Designing a nanobody against a DUF2188 domain-containing protein from Rhizobiaceae

Target sequence: MPNFNYKRAAGIYSGKTTFRSASAPRYRRFETAAEAVQFAVEELSGATQRGCVLEMDELRLNHTQIVELYESAAFPLARRER

Starting nanobody, numbered sequentially along the chain: QVQLVESGGGLVQAGGSLRLSCAASGFTFSLVGMAWYRQAPGKQRELVAAIFRIGLIVYADFVKGRFTISRGNAKNTVYLQMNSLSVEDTAVYYCATRLRLPSGRSETYWGQGTQVTVSS

Folding the sequences together gives this model.
């Protein structure tokens, strides 16, 4: 596995996970992977959230891995508290 | 009774090496990630490295290949091998983990720290 770096640019692929979707996944680029992780956890929901993928160079991380990065003691951003 | 106990710090000459250990107890070690932080006097605590359950590893940019994080799940221990040390590496080094509590909230737990002092 390549090393992950919270400060490198990264993107989030999100899209329909349904069998019937014909469109390409939506993509949003972030200046830092920490922001991408935060977006995926705090701004996405439901099936879109569960199906999103973080992309950083050749690294691809699924929802479970994104949540691990968000819930890590190493996560560098203030999390939204409710 | 979450406990994190760092060890292996000490005084070392520039260019030298140290290996830090962090013994963990009170939680299922293999299911969570572990991190090393450091704090020099007058500075904010900063991430050094992290190792995740699924094998992902993070290093801070200042590490520049000099340090290696690893974990021994059978020993509930995370390690930081520190090579090519310089005076700028002088700090207290802490291990940390973030755990989900029964309430559903997550909290970060810190060890007491181990001092690393690099002399020129």
């Amino acid at each position: 596995m390549p090393n992950f770096n919270y400060k490198r640019a990264a993107g989030i692929y999100s899209g329909k996970t349904t069998f019937r979707s014909a469109s390409a996944p939506r993509y949003r680029r972030f200046e830092t992977a920490a922001e991408a992780v935060q977006f995926a956890v705090e701004e996405l929901s439901g099936a879109t959230q569960r199906g999103c993928v973080l992309e950083m160079d050749e690294l691809r991380l699924n929802h479970t891995q994104i949540v691990e990065l968000y819930e890590s003691a190493a996560f560098p951003l203030a999390r939204r508290e409710r | 009774q979450v406990q994190l106990v760092e060890s292996g710090g000490g005084l070392v000459q520039a260019g030298g090496s140290l290996r830090l250990s962090c013994a963990a107890s009170g939680f299922t070690f293999s299911l969570v990630g572990m991190a090393w932080y450091r704090q020099a006097p007058g500075k904010q605590r900063e991430l050094v490295a992290a190792i995740f359950r699924i094998g992902l590893i993070v290093y801070a940019d200042f590490v520049k290949g000099r340090f290696t994080i690893s974990r021994g799940n059978a020993k509930n221990t995370v390690y930081l091998q520190m090579n090519s040390l310089s005076v700028e590496d002088t700090a207290v080094y802490y291990c940390a983990t973030r755990l989900r509590l029964p309430s559903g909230r997550s909290e970060t737990y810190w060890g007491q720290g181990t001092q690393v002092t690099v002399s020129s």

All structures and binding outcomes here are computer predictions rather than measurements.

1. Problem: The template, meaning the best design so far, is initially the starting nanobody. Its CDR3 residue T97 grazes target A73. Is the T97G mutant predicted to be a stronger binder? Solution: No, far weaker. No reliable bound structure emerges. Glycine may loosen the base of CDR3, since the small contact hardly explains the loss.

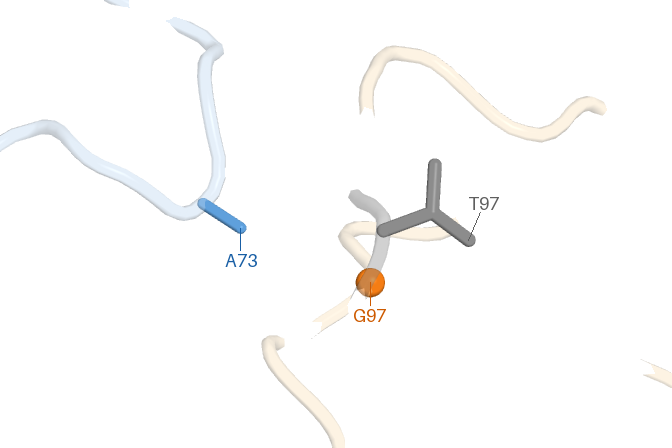
T97G beside target A73, with the old side chain gray, the new residue orange and the target blue. Throughout, dashed lines are the polar contacts of just the one model drawn; the description keeps to bonds found in a majority of the models.

2. Problem: Binder A35, in CDR1, lightly touches target A73 and A74. If A35F goes in, is the modelled complex more or less stable? Solution: Much less stable. The nanobody cannot be placed with confidence, perhaps because there is no room for a ring here.

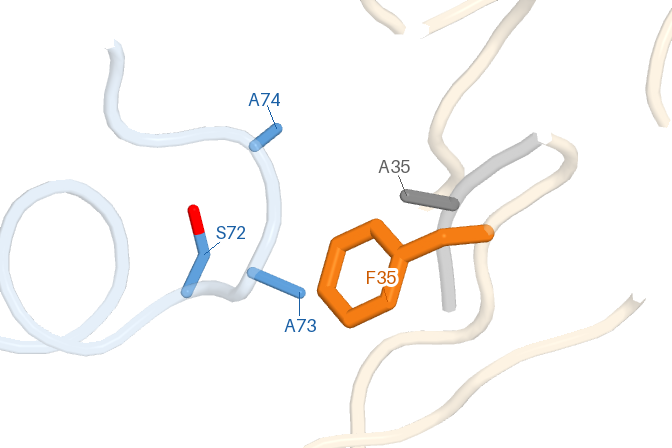
A35F near target S72, A73 and A74.

3. Problem: In CDR3, R98 lies against target E71, S72, A73 and the like-charged R79, forming a salt bridge with E71. Evaluate R98A: better binder, worse or equivalent? Solution: A far worse predicted binder. Alanine reaches only S72 and A73, and binder S106 loses its hydrogen bond to E71. Arginine's reach probably outweighs any repulsion from R79.

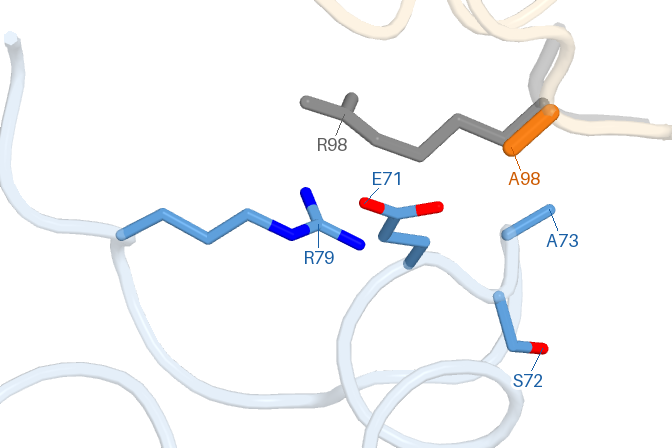
R98A with target E71, S72, A73 and R79.

4. Problem: CDR2 residue I54 rests on target Q65. Does I54D do anything to binding at all? Solution: Yes, it is predicted to strengthen it, and this mutant becomes the template. Aspartate hydrogen-bonds to Q65, while binder R53 and I57 gain packing against target E68 and N3, respectively. A polar partner seems to suit Q65's amide, despite the negative charge of E68 nearby.

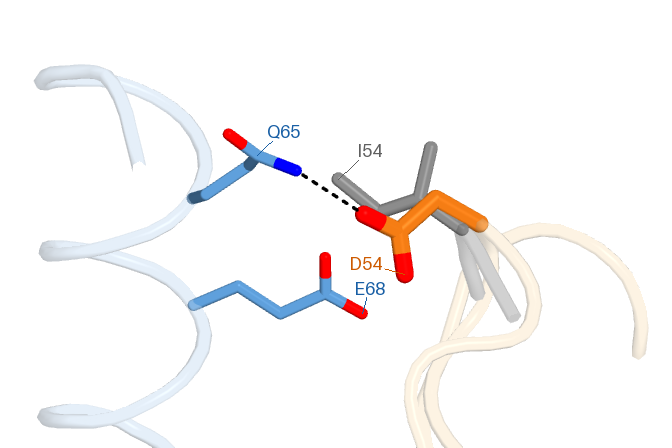
I54D beside target Q65 and E68.

5. Problem: Binder V32, in CDR1, has no lasting target contact. In CDR2, D54 hydrogen-bonds to target Q65, while I57 rests on target N3 and pairs its backbone with that of F4. Does the V32N, D54I, I57T mutant gain or lose affinity? Solution: It loses predicted affinity. I54 returns to simple packing against Q65, and T57 only brushes F4. The missing hydrogen bonds may matter, but no single replacement can be blamed.

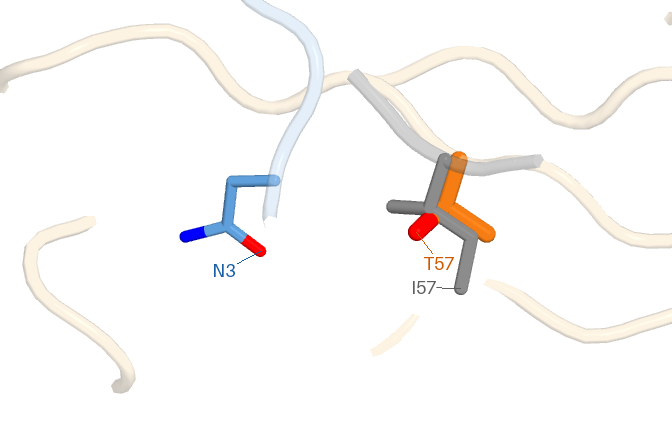
I57T, one of the three replacements, near target N3.

6. Problem: Binder I57 meets target N3 through packing and F4 through a backbone hydrogen bond. If we make I57V, do we lose affinity? Solution: Yes, computed affinity falls. Valine is one carbon smaller but keeps both interactions, so the contacts leave the loss unexplained.

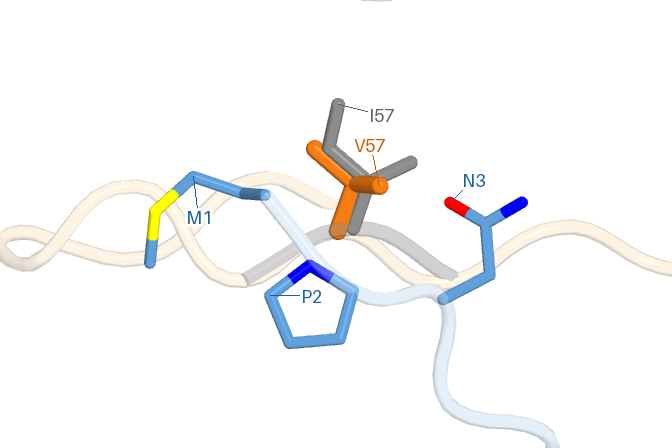
I57V with target M1, P2 and N3.

7. Problem: Binder V32 makes no consistent contact with the target. Is the V32A mutant a stronger binder than the template? Solution: No, it is predicted to be weaker. Alanine makes none either, but packing disappears between binder I57 and target N3, and between binder R98 and target E71. Position 32 may help position the binding loops.

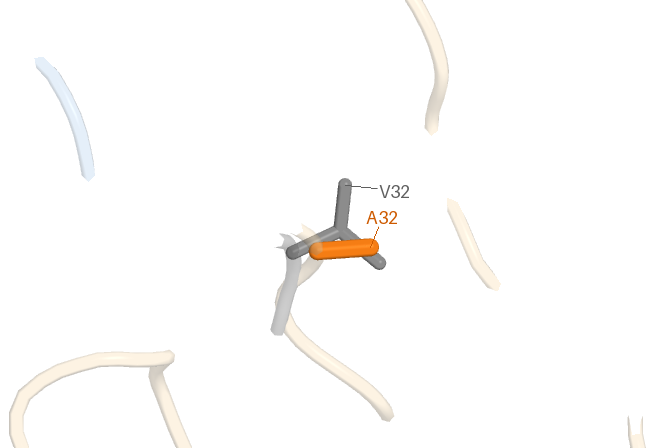
V32A, with no target residue close enough to draw.

8. Problem: Binder I57 sits against target N3 and bonds to the backbone of F4. With I57T alone, is the modelled complex more or less stable? Solution: Far less stable. The backbone bond survives, but the N3 packing goes. A shorter, polar, branched side chain may fit poorly. The drop exceeds that of mutant 5, which includes I57T, suggesting that effects do not simply add.

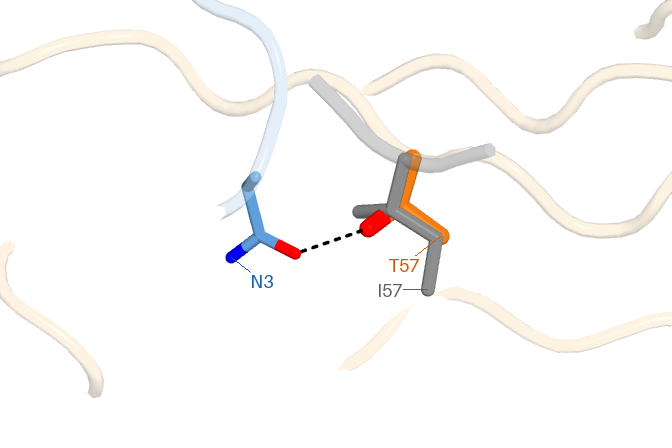
I57T beside target N3.

9. Problem: Binder V32 lacks a steady contact, R53 in CDR2 leans on target E68 and bonds to it through its own backbone, and S106 in CDR3 hydrogen-bonds to target E71. Evaluate V32K, R53S and S106F together: better, worse or equivalent? Solution: A better predicted binder, and all three enter the template. K32 grazes E68, and S53 keeps the backbone bond while adding another hydrogen bond to E68. F106 lies against E71, while binder R98 loses its packing and salt bridge there. The extra bond may help, though no replacement is tested alone.

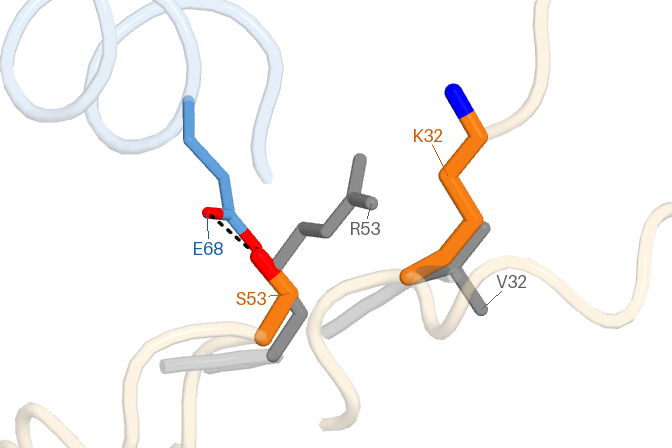
R53S and V32K around target E68.

10. Problem: CDR2 residue Y59 rests against target N3. Does Y59N affect binding at all? Solution: Yes, it greatly weakens predicted binding. Asparagine only skims target N3 and F4, and binder I57 also loses its N3 packing. The broad tyrosine ring probably helps hold this end of the target in place.

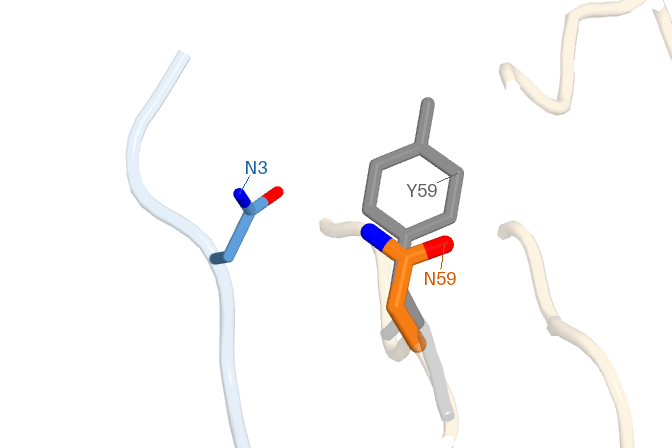
Y59N beside target N3.

11. Problem: F52, in CDR2, presses against target E68, L69 and S72. Does the F52M mutant gain or lose affinity relative to the template? Solution: It gains predicted affinity and becomes the template. Methionine touches the same three residues, so the contacts alone give no reason. Its flexible, unbranched chain may follow the end of the helix more closely than a rigid ring.

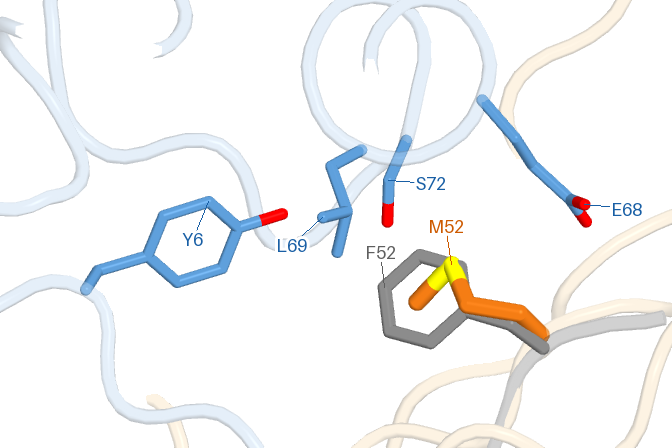
F52M among target Y6, E68, L69 and S72.

12. Problem: Binder F106 lies on target E71. If we make F106L, do we lose affinity? Solution: No, computed affinity is about the same, and the template keeps F106. Leucine touches target E71 and R79, while binder R98 loses a hydrogen bond to the E71 backbone. These changes may offset each other.

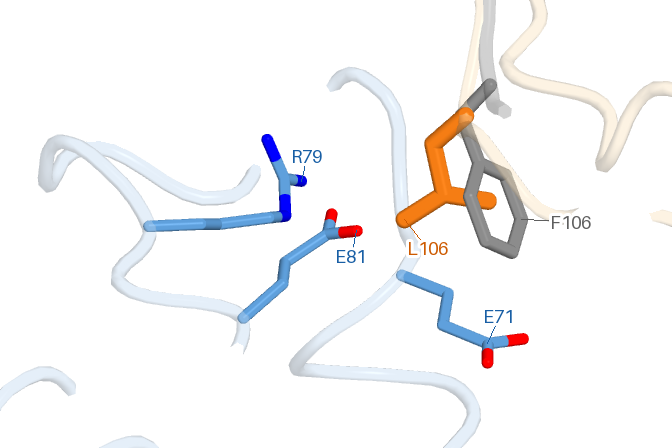
F106L with target E71, R79 and E81.

13. Problem: Binder M52 contacts target E68, L69 and S72, binder D54 bonds to target Q65, and binder F106 rests on target E71. Is the M52L, D54I, F106S mutant a stronger binder? Solution: No, it is predicted to be far weaker. L52 misses S72, and I54 trades its hydrogen bond for packing against Q65 and E68. S106 hydrogen-bonds to E71, where binder R98 regains its packing and salt bridge but loses its bond to the backbone. Binder L56 and I57 lose packing with target L59 and N3, respectively. The combined CDR2 losses plausibly outweigh anything recovered at E71.

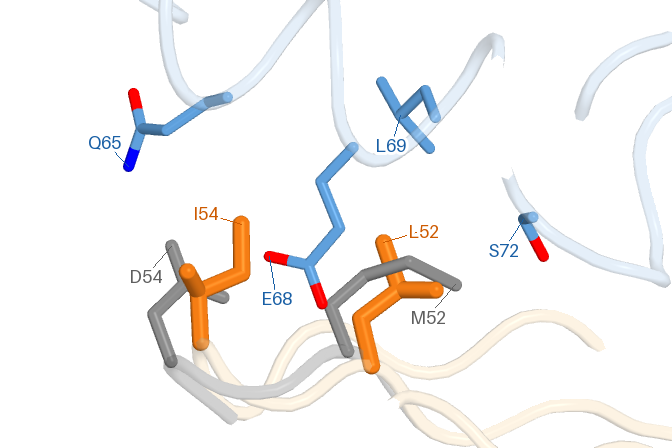
M52L and D54I with target Q65, E68, L69 and S72.

14. Problem: Binder I57 still touches target N3 and bonds to the backbone of F4. Does I57Q do anything to binding? Solution: Not really, it is predicted to be neutral, and I57 stays. Glutamine keeps the backbone bond without the N3 packing. Binder Y59 gains a backbone bond to target F4, and binder R98 a salt bridge to target E81, which may compensate. Set beside valine and threonine on an earlier template, this suggests that length matters more here than hydrophobicity.

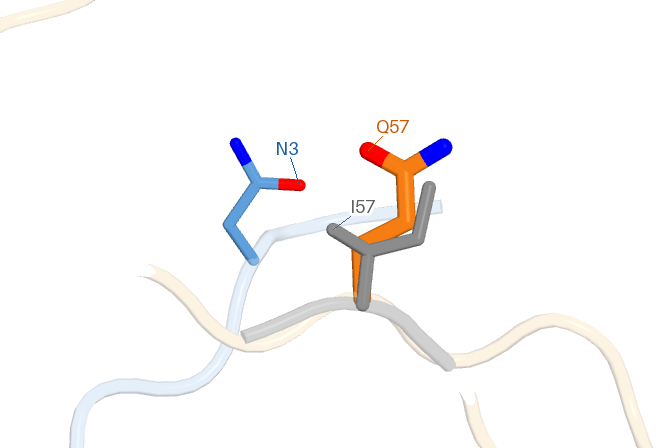
I57Q beside target N3.

15. Problem: CDR2 residue L56 nestles among target F4, L59, L61 and L69. If L56Q goes in, is the modelled complex more or less stable? Solution: Much less stable. The nanobody binds in a different orientation, with Q56 just brushing target N3 and N5. A polar amide is probably a poor match for that hydrophobic patch.

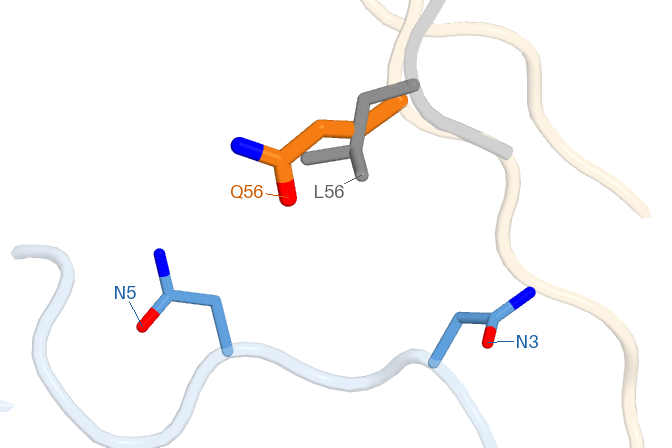
L56Q near target N3 and N5, with the old binder laid onto the new pose.

16. Problem: Binder F106 leans against target E71. Evaluate F106N: better binder, worse or equivalent? Solution: Roughly equivalent in the prediction, so the template stands. Asparagine hydrogen-bonds to E71, and binder R98 recovers its salt bridge there. Polar bonding can apparently stand in for packing at this position.

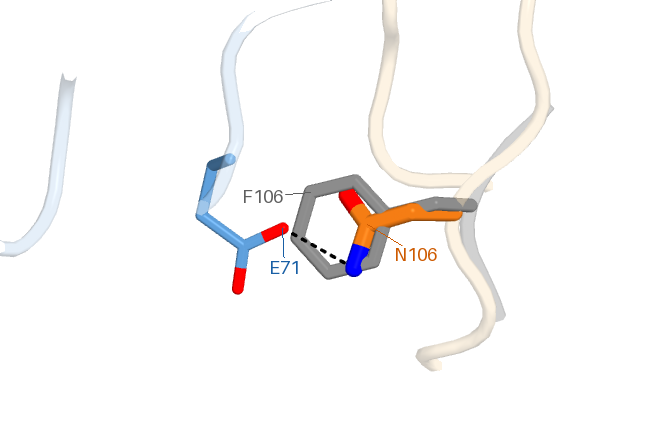
F106N beside target E71.

17. Problem: Binder A35 grazes target A73, binder I57 contacts target N3 and F4, and R100 in CDR3 has no regular target partner. Does the A35F, I57Y, R100Y mutant gain or lose affinity? Solution: It loses a great deal of predicted affinity. No dependable bound structure is found. A35F does similar damage alone in mutant 2 and may suffice here, leaving the other two replacements unresolved.

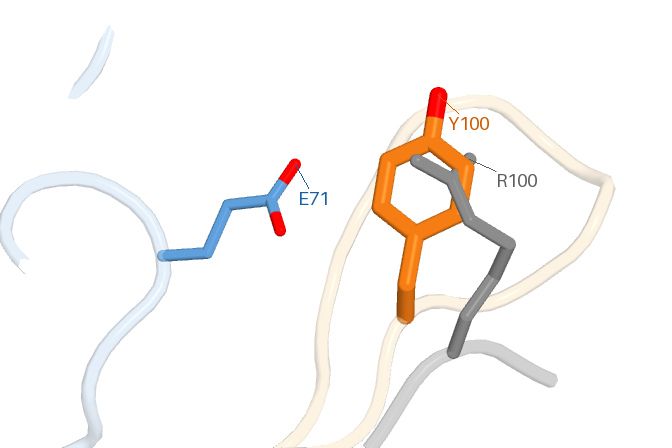
R100Y near target E71, with the mutant laid onto the earlier design's pose.

The best design is mutant 11, carrying V32K, F52M, R53S, I54D and S106F. It is predicted to bind far better than the starting nanobody, and its interface is modelled with confidence.

Final sequence: QVQLVESGGGLVQAGGSLRLSCAASGFTFSLKGMAWYRQAPGKQRELVAAIMSDGLIVYADFVKGRFTISRGNAKNTVYLQMNSLSVEDTAVYYCATRLRLPSGRFETYWGQGTQVTVSS

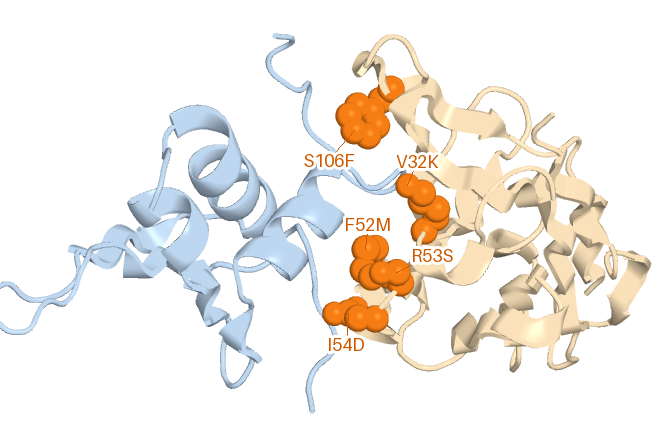
The final complex, with the target pale blue, the binder pale orange and side chains that differ from the start as orange spheres.

Against this target, the predictions favor an interface built largely on CDR2. Binder position 56 wants a hydrophobic side chain such as leucine for target F4, L59, L61 and L69. Along the target's Q65 to S72 stretch, the binder does best with flexible methionine at 52 and hydrogen-bonding aspartate at 54, while S53 is supported only together with K32 and F106. Beside target N3 and F4, the predictions favor tyrosine at binder position 59 and isoleucine or glutamine at 57. In CDR3, they favor the long arginine at 98, whereas 106 accepts phenylalanine, leucine or asparagine against target E71.

The binder replacements to avoid, by these predictions, are glutamine at 56, the shorter valine or threonine at 57, asparagine at 59 and alanine at 98. Positions with little or no target contact also count: alanine at 32, a bulky ring at 35 and glycine at 97 all lower expected affinity.